Designing a minibinder for a clostridial DUF1667 protein

How does a small helical protein hold a surface that mixes hydroxyl groups, greasy side chains and positive charges? Every polar group it buries gives up water and needs a partner in return. That is the problem posed by this site on a DUF1667 domain-containing protein from Clostridia.

The target sequence is: MTEVKELTCISCPLGCGLTVTLEGKEVVKVEGNTCPKGKAYGEKEVTDPTRIVTSSVRVKGGILPVVSVKTASDIPKGKIAECSRALKAVELQAPVQIGEVVLKNVCNTGVDMIATRNVRAKTS

The starting binder, 89 residues long, is: SSALMDLLNGFEPSDEEDKWDLLIAFMDMAAEELPEERREKFEDKKDVAMRYFRRGEYGEVGKVLRKAYGGDSEEFDKALERFLEKLQS

Co-folded model of the target and the binder:
Amino acid sequence: MTEVKELTCISCPLGCGLTVTLEGKEVVKVEGNTCPKGKAYGEKEVTDPTRIVTSSVRVKGGILPVVSVKTASDIPKGKIAECSRALKAVELQAPVQIGEVVLKNVCNTGVDMIATRNVRAKTS
Amino acid sequence: SSALMDLLNGFEPSDEEDKWDLLIAFMDMAAEELPEERREKFEDKKDVAMRYFRRGEYGEVGKVLRKAYGGDSEEFDKALERFLEKLQS
Repeated sequence: MTEVKELTCISCPLGCGLTVTLEGKEVVKVEGNTCPKGKAYGEKEVTDPTRIVTSSVRVKGGILPVVSVKTASDIPKGKIAECSRALKAVELQAPVQIGEVVLKNVCNTGVDMIATRNVRAKTS
Repeated sequence: SSALMDLLNGFEPSDEEDKWDLLIAFMDMAAEELPEERREKFEDKKDVAMRYFRRGEYGEVGKVLRKAYGGDSEEFDKALERFLEKLQS
């Protein structure tokens, strides 16, 4: 059974639109890539999709009211929505330090969410 | 220029990392507003937008996000306006 999947390559800055053709479980063709990274991405994405999840959380008392956070390493793509929901309840108190653990073992992935930059507290 | 470009370029000097944090927060809000069937495609394009931003290709950030958001062009601009209003409240 031939199956065709349409993807956006996230491995290079061009963001190529990829077409991946499968015969059963086997990837037989990846089209639309402009570099070898796009082919490898297409193959992995249809078999084992994982992501570094980048998001934001609210910061109380900071010079900016939000800070970016990320998973410390890849997590299953299917966990992204659950992870995003878990982050909604989070509010950090400034100052925030880069690398600060925001959520430990997010969604039972074994991976922490960490802050990706410092946010200084407002002066009183 | 569009409200997204104003956010990213600003009249006042701002740290590139502040713009990054604001971009990430906007993309999170925008994804939340989308129906589930459109959200996954938008989430993939967030990664593309982030790569354009780190390369300094800010026009491409706006283009990819607008296309991924879908609907008519007015819907994307209204989402950005709602985001900017939330930041000021």

All structures and binding effects here are computed rather than measured, and may be mistaken. Each variant carries replacements in the binder and is compared with the current lead, the best design so far.

Would E to P at position 32, with R to L at position 51, strengthen the binder's grip? No, predicted binding stays roughly where it was. Proline gives up a salt bridge to target K88, while leucine trades a hydrogen bond to the target's I10 backbone for contact with C12 and P13. Gains and losses may cancel, and the starting design stays.

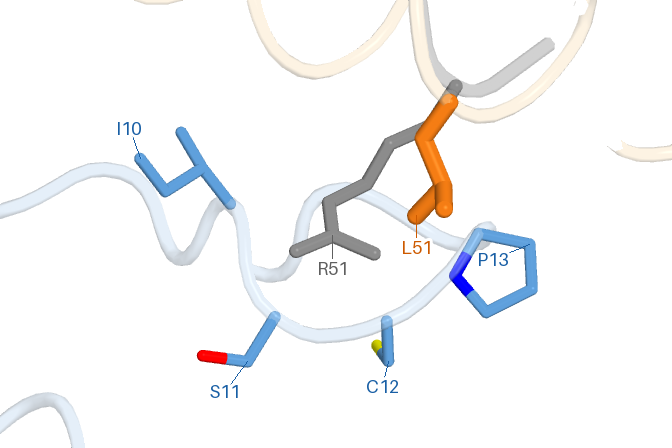
R to L at position 51, with the old side chain gray, the new one orange, and target I10, S11, C12 and P13 blue. Only one of the repeated predictions is pictured each time, with dashes for its possible hydrogen bonds; some don't hold up in repeat predictions, and the text doesn't count them.

What would you expect Y to H at position 52 to do to binding, if anything? Probably nothing, the prediction says. Tyrosine touches target P13 and hydrogen-bonds to its backbone, whereas histidine finds no lasting partner. Those contacts seem dispensable here, though tyrosine stays.

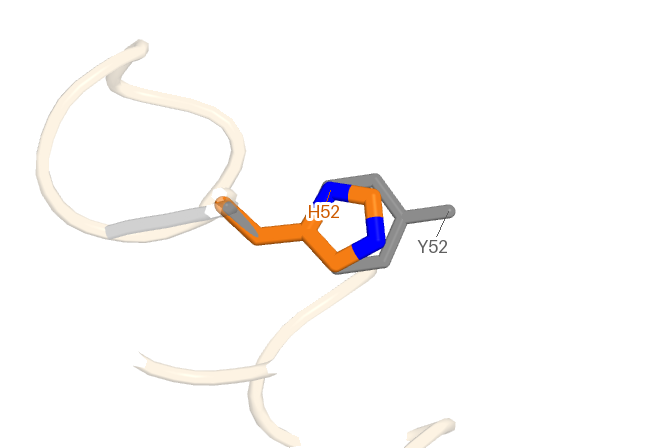
Y to H at position 52, with the old binder overlaid on the new pose and no target residue near enough to draw.

How would A to D at position 25, D to E at 47 and M to E at 50 change engagement with the target? They weaken predicted engagement and are dropped. The original residues rest against target V66, I10 and T54 respectively, and the variant cannot be placed reliably. Burying new charge may be costly, but no single replacement can be blamed.

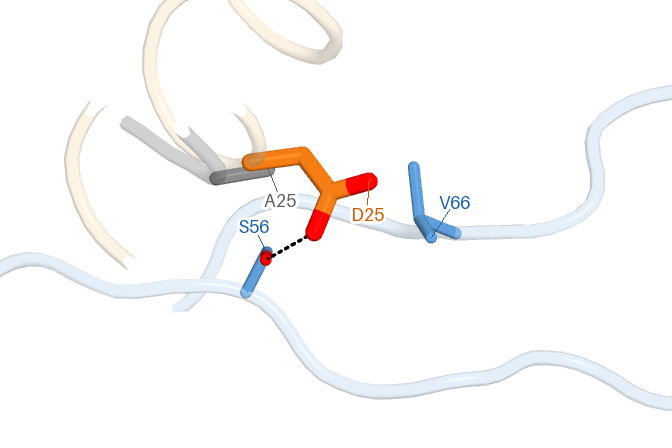
A to D at position 25, with target S56 and V66.

Does D to E at position 21 represent an improvement? Yes, a large predicted improvement, and it becomes the current lead. Like aspartate, glutamate hydrogen-bonds to the side chain and backbone of target S68. It also nestles against that serine, and still touches target R117, though without the salt bridge. The extra methylene plausibly lets the carboxylate reach from the binder's second helix to this strand more comfortably.

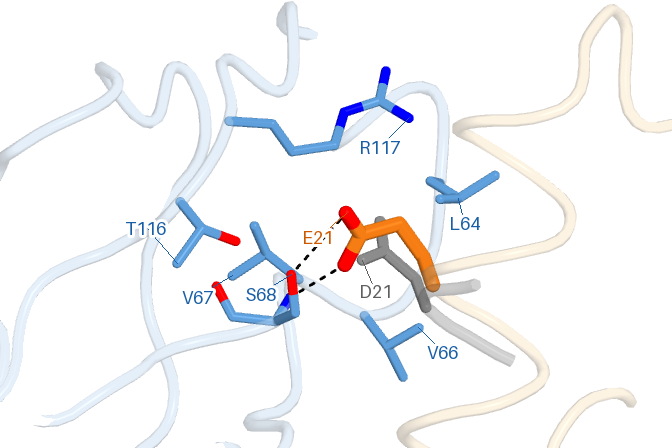
D to E at position 21, with target L64, V67, S68 and R117.

Would R to H at position 51 tighten the grip? No, modelled binding holds about level, and arginine stays. Either residue hydrogen-bonds to the backbone of target I10, which suggests that this bond does not require a long, charged side chain.

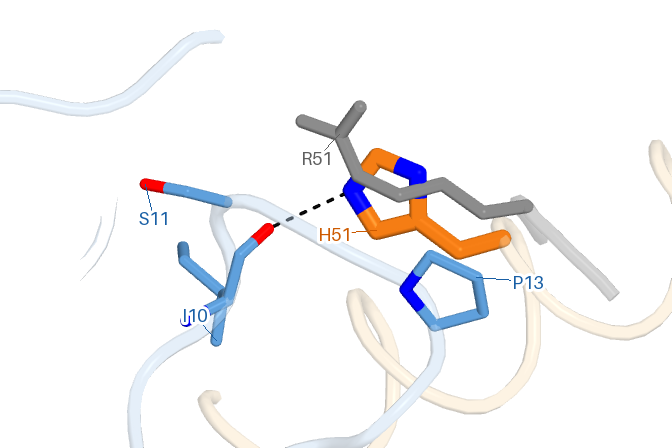
R to H at position 51, with target I10, S11 and P13.

What might K to L at position 46 do to binding strength? Weaken it, by the prediction, so lysine stays. This third-helix lysine only grazes target T54, and leucine makes no steady contact. Elsewhere, binder D28, D44 and K45 lose links to target S56, R51 and T8 respectively, so the cost may be indirect.

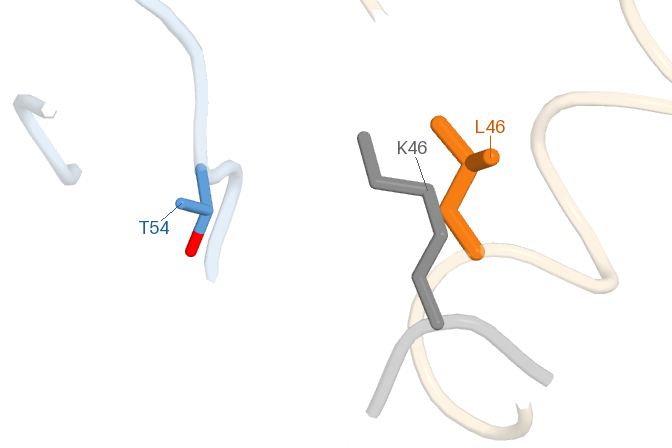
K to L at position 46, with target T54.

How would D to Y at position 28 alter engagement? It weakens computed engagement greatly and is discarded. Aspartate hydrogen-bonds to target S55 and the S56 backbone, while the tyrosine variant finds no convincing bound arrangement. A bulky ring probably cannot fit where a compact carboxylate meets the strand.

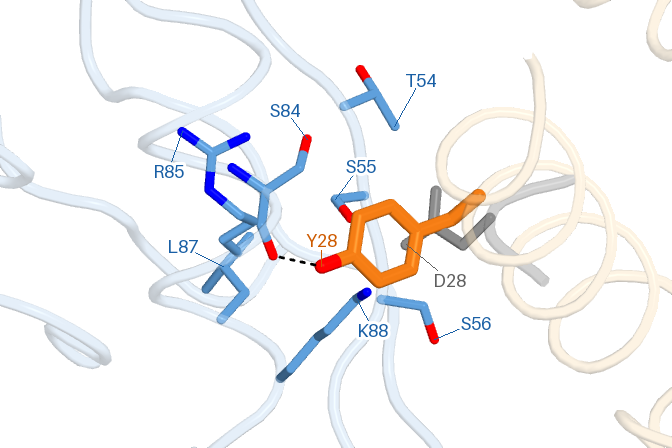
D to Y at position 28, with target S55, S56, S84 and K88.

Is D to G at position 18, with E to F at 40, an improvement? No, it is a predicted regression, and neither is kept. In the binder's loop, glycine loses a salt bridge to target R117 and most contact with L64. Phenylalanine loses glutamate's faint touch on target K77. Either could be responsible, and both remove negative charge near a basic residue.

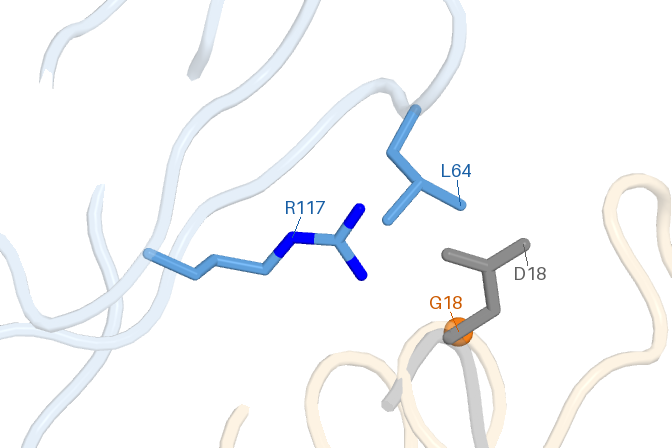
D to G at position 18, with target L64 and R117.

Would E to Y at position 43 strengthen the hold? Yes, predicted binding strengthens, and this becomes the current lead. Glutamate hardly reaches I80 on a target helix, whereas tyrosine lies against it. A broad aromatic face is likely a better partner for that hydrocarbon side chain than a carboxylate is.

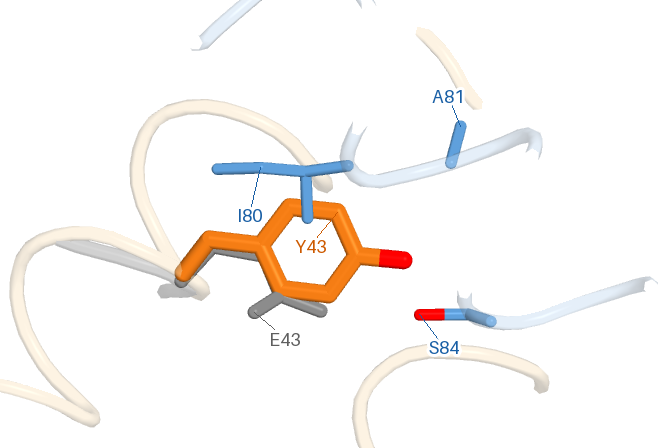
E to Y at position 43, with target I80, A81 and S84.

What would you expect from E to A at position 21? Weaker binding is predicted, so glutamate stays. Alanine still touches target V67 and S68, and its backbone bonds to S56, but the hydrogen bonds to S68 vanish. New contacts from the binder's loop to target R117 apparently fail to compensate.

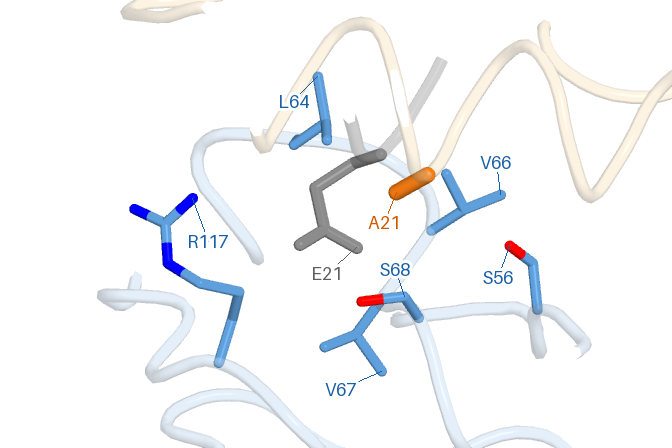
E to A at position 21, with target S56, V67, S68 and R117.

How would I to L at position 24, with D to E at 47, change engagement? They strengthen modelled engagement, and both enter the current lead. Leucine keeps target T54 and S55 but releases S56 and S68. Glutamate keeps target I10 but lacks aspartate's salt bridge to target R51. Meanwhile, binder E21 gains a backbone hydrogen bond to target S56 and loses its bond to the S68 backbone. These exchanges do not clearly explain the gain.

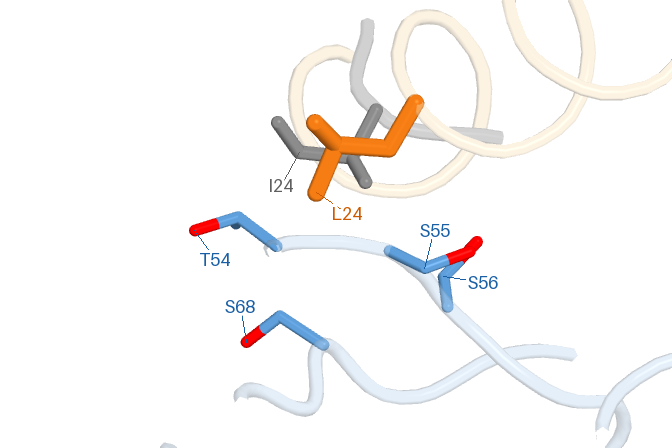
I to L at position 24, with target T54, S55, S56 and S68.

Does combining E to K at position 40, K to R at 46 and E to D at 47 improve binding? No, the predicted regression is large, and all are dropped. In the current lead, these positions respectively pair with target K77, bond to the T54 backbone and touch I10. The variant has no dependable placement. Lysine facing target K77 may be repelled, though its effect is not isolated.

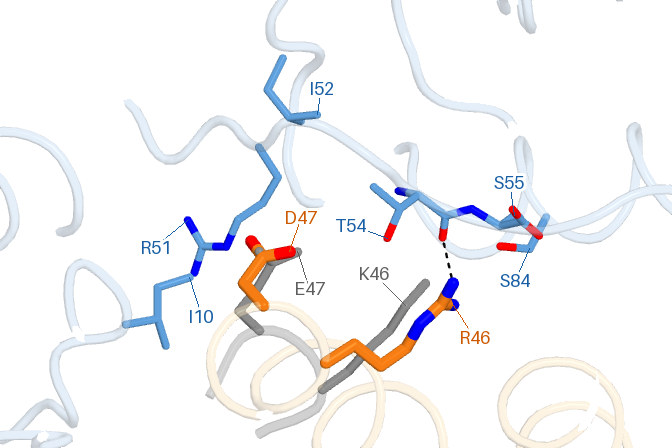
E to D at position 47 and K to R at 46, with target I10, R51, I52 and T54.

Would A to F at position 25 give a firmer grip? No, the computed grip weakens, and alanine stays. Phenylalanine keeps the backbone hydrogen bond to target S56 and spreads across S56, V57, R58 and V66, but binder E32 loses its salt bridge to target R85. Perhaps the ring nudges the helix aside, so that more local contact gives a poorer overall fit.

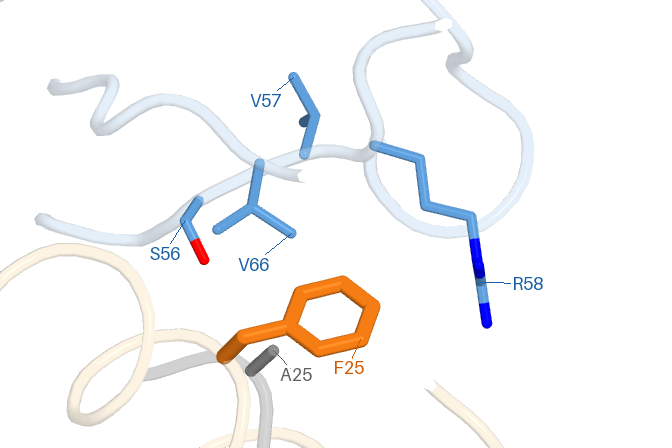
A to F at position 25, with target S56, V57, R58 and V66.

What would you expect of A to E at position 25, R to H at 51 and Y to H at 52 together? Stronger binding is predicted, and all join the current lead. Glutamate keeps the backbone bond to target S56 and adds a salt bridge to R58. The histidines preserve their predecessors' hydrogen bonds to the target backbone at I10 and P13. Each histidine alone is about neutral in earlier designs, so the new bridge is a plausible explanation, but E25 is never tested alone.

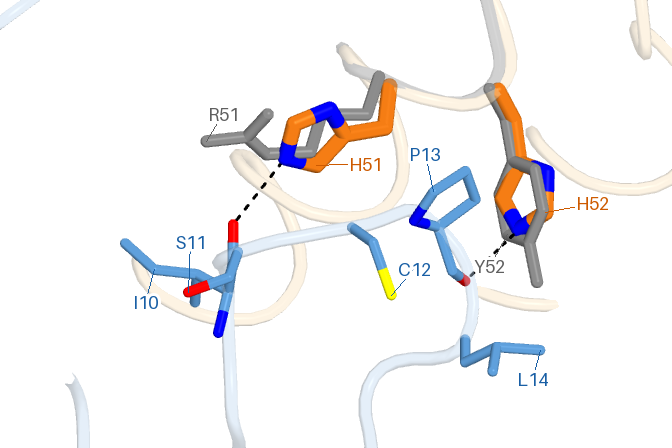
R to H at position 51 and Y to H at 52, with target I10, S11, C12 and P13.

How would E to V at position 40, with M to R at 50, affect engagement? Predicted engagement falls sharply, and neither is kept. Glutamate only brushes target K77 and G78, and methionine leans on T54, while the variant's placement is uncertain. Removing an acid and adding a base may suit this arginine- and lysine-rich site poorly.

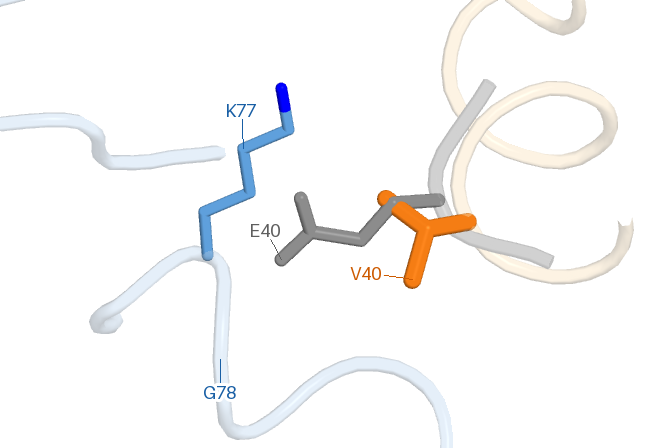
E to V at position 40, overlaid on the earlier design's pose, with target K77 and G78.

Is E to D at position 21, with D to K at 44, an improvement? No, it is a large computed regression, and the current lead stands. Binder E21 bonds to target S68 and R117, and D44 bridges to target R51 and K77. With both replaced, no trustworthy complex emerges. Shortening position 21 reverses an earlier gain, and lysine would face positive charges, so both may contribute.

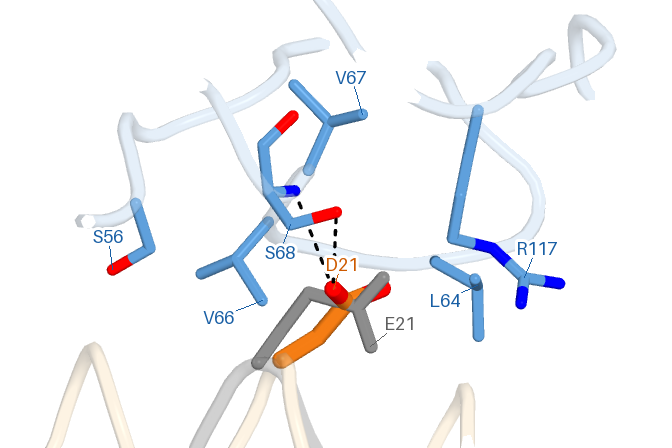
E to D at position 21, with target S56, V66, S68 and R117.

Would Y to N at position 43 strengthen the grip? No, the predicted grip is far weaker, so tyrosine stays. Its ring covers target I80 and A81, whereas small, polar asparagine holds neither. Although salt bridges also rearrange elsewhere, the result supports the idea that this patch favors a broad, largely nonpolar partner.

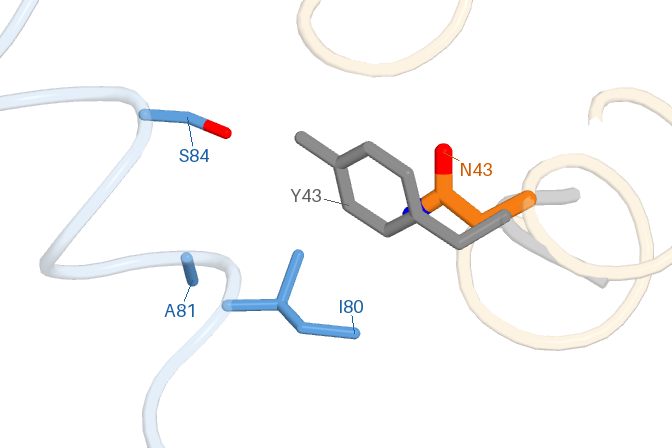
Y to N at position 43, with target I80, A81 and S84.

What, if anything, would D to A at position 18 do? Probably nothing, since modelled binding is about the same, and aspartate stays. Alanine only skims target L64 and V66, where aspartate sits snugly, and binder E17 loses its backbone bond to target R117. These loop contacts appear to matter little in this design.

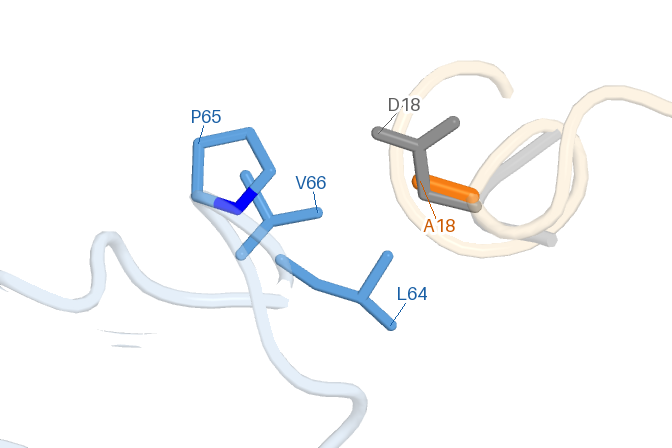
D to A at position 18, with target L64, P65 and V66.

The best design overall carries E21, L24, E25, Y43, E47, H51 and H52, and is predicted to bind far better than the start, with a confidently modelled interface.

Its sequence is: SSALMDLLNGFEPSDEEDKWELLLEFMDMAAEELPEERREKFYDKKEVAMHHFRRGEYGEVGKVLRKAYGGDSEEFDKALERFLEKLQS

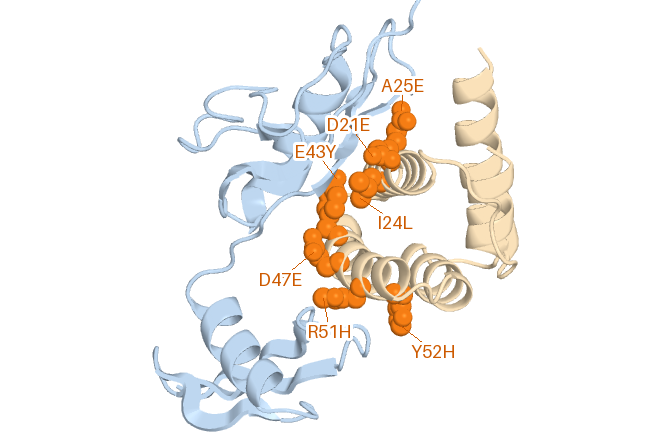
The whole final complex, with the target pale blue, the binder pale orange and side chains that differ from the start as orange spheres.

So what does this target want? The predictions most clearly favor glutamate at binder position 21, reaching target S68, a compact aspartate at 28, bonding to target S55, and tyrosine at 43, covering target I80 and A81. With less certainty, because the evidence comes from combined replacements, they favor acids at 25 and 44, facing the target's R58 and its R51 and K77, and nonpolar side chains at 24 and 50, beside target T54. Binder positions 51 and 52 are more forgiving, and histidine serves at both.

The predictions argue against bulky rings at binder positions 25 and 28, a shorter side chain at 21, a small polar one at 43, and leucine in place of lysine at 46. They also disfavor the combinations that add positive charge opposite this already basic surface.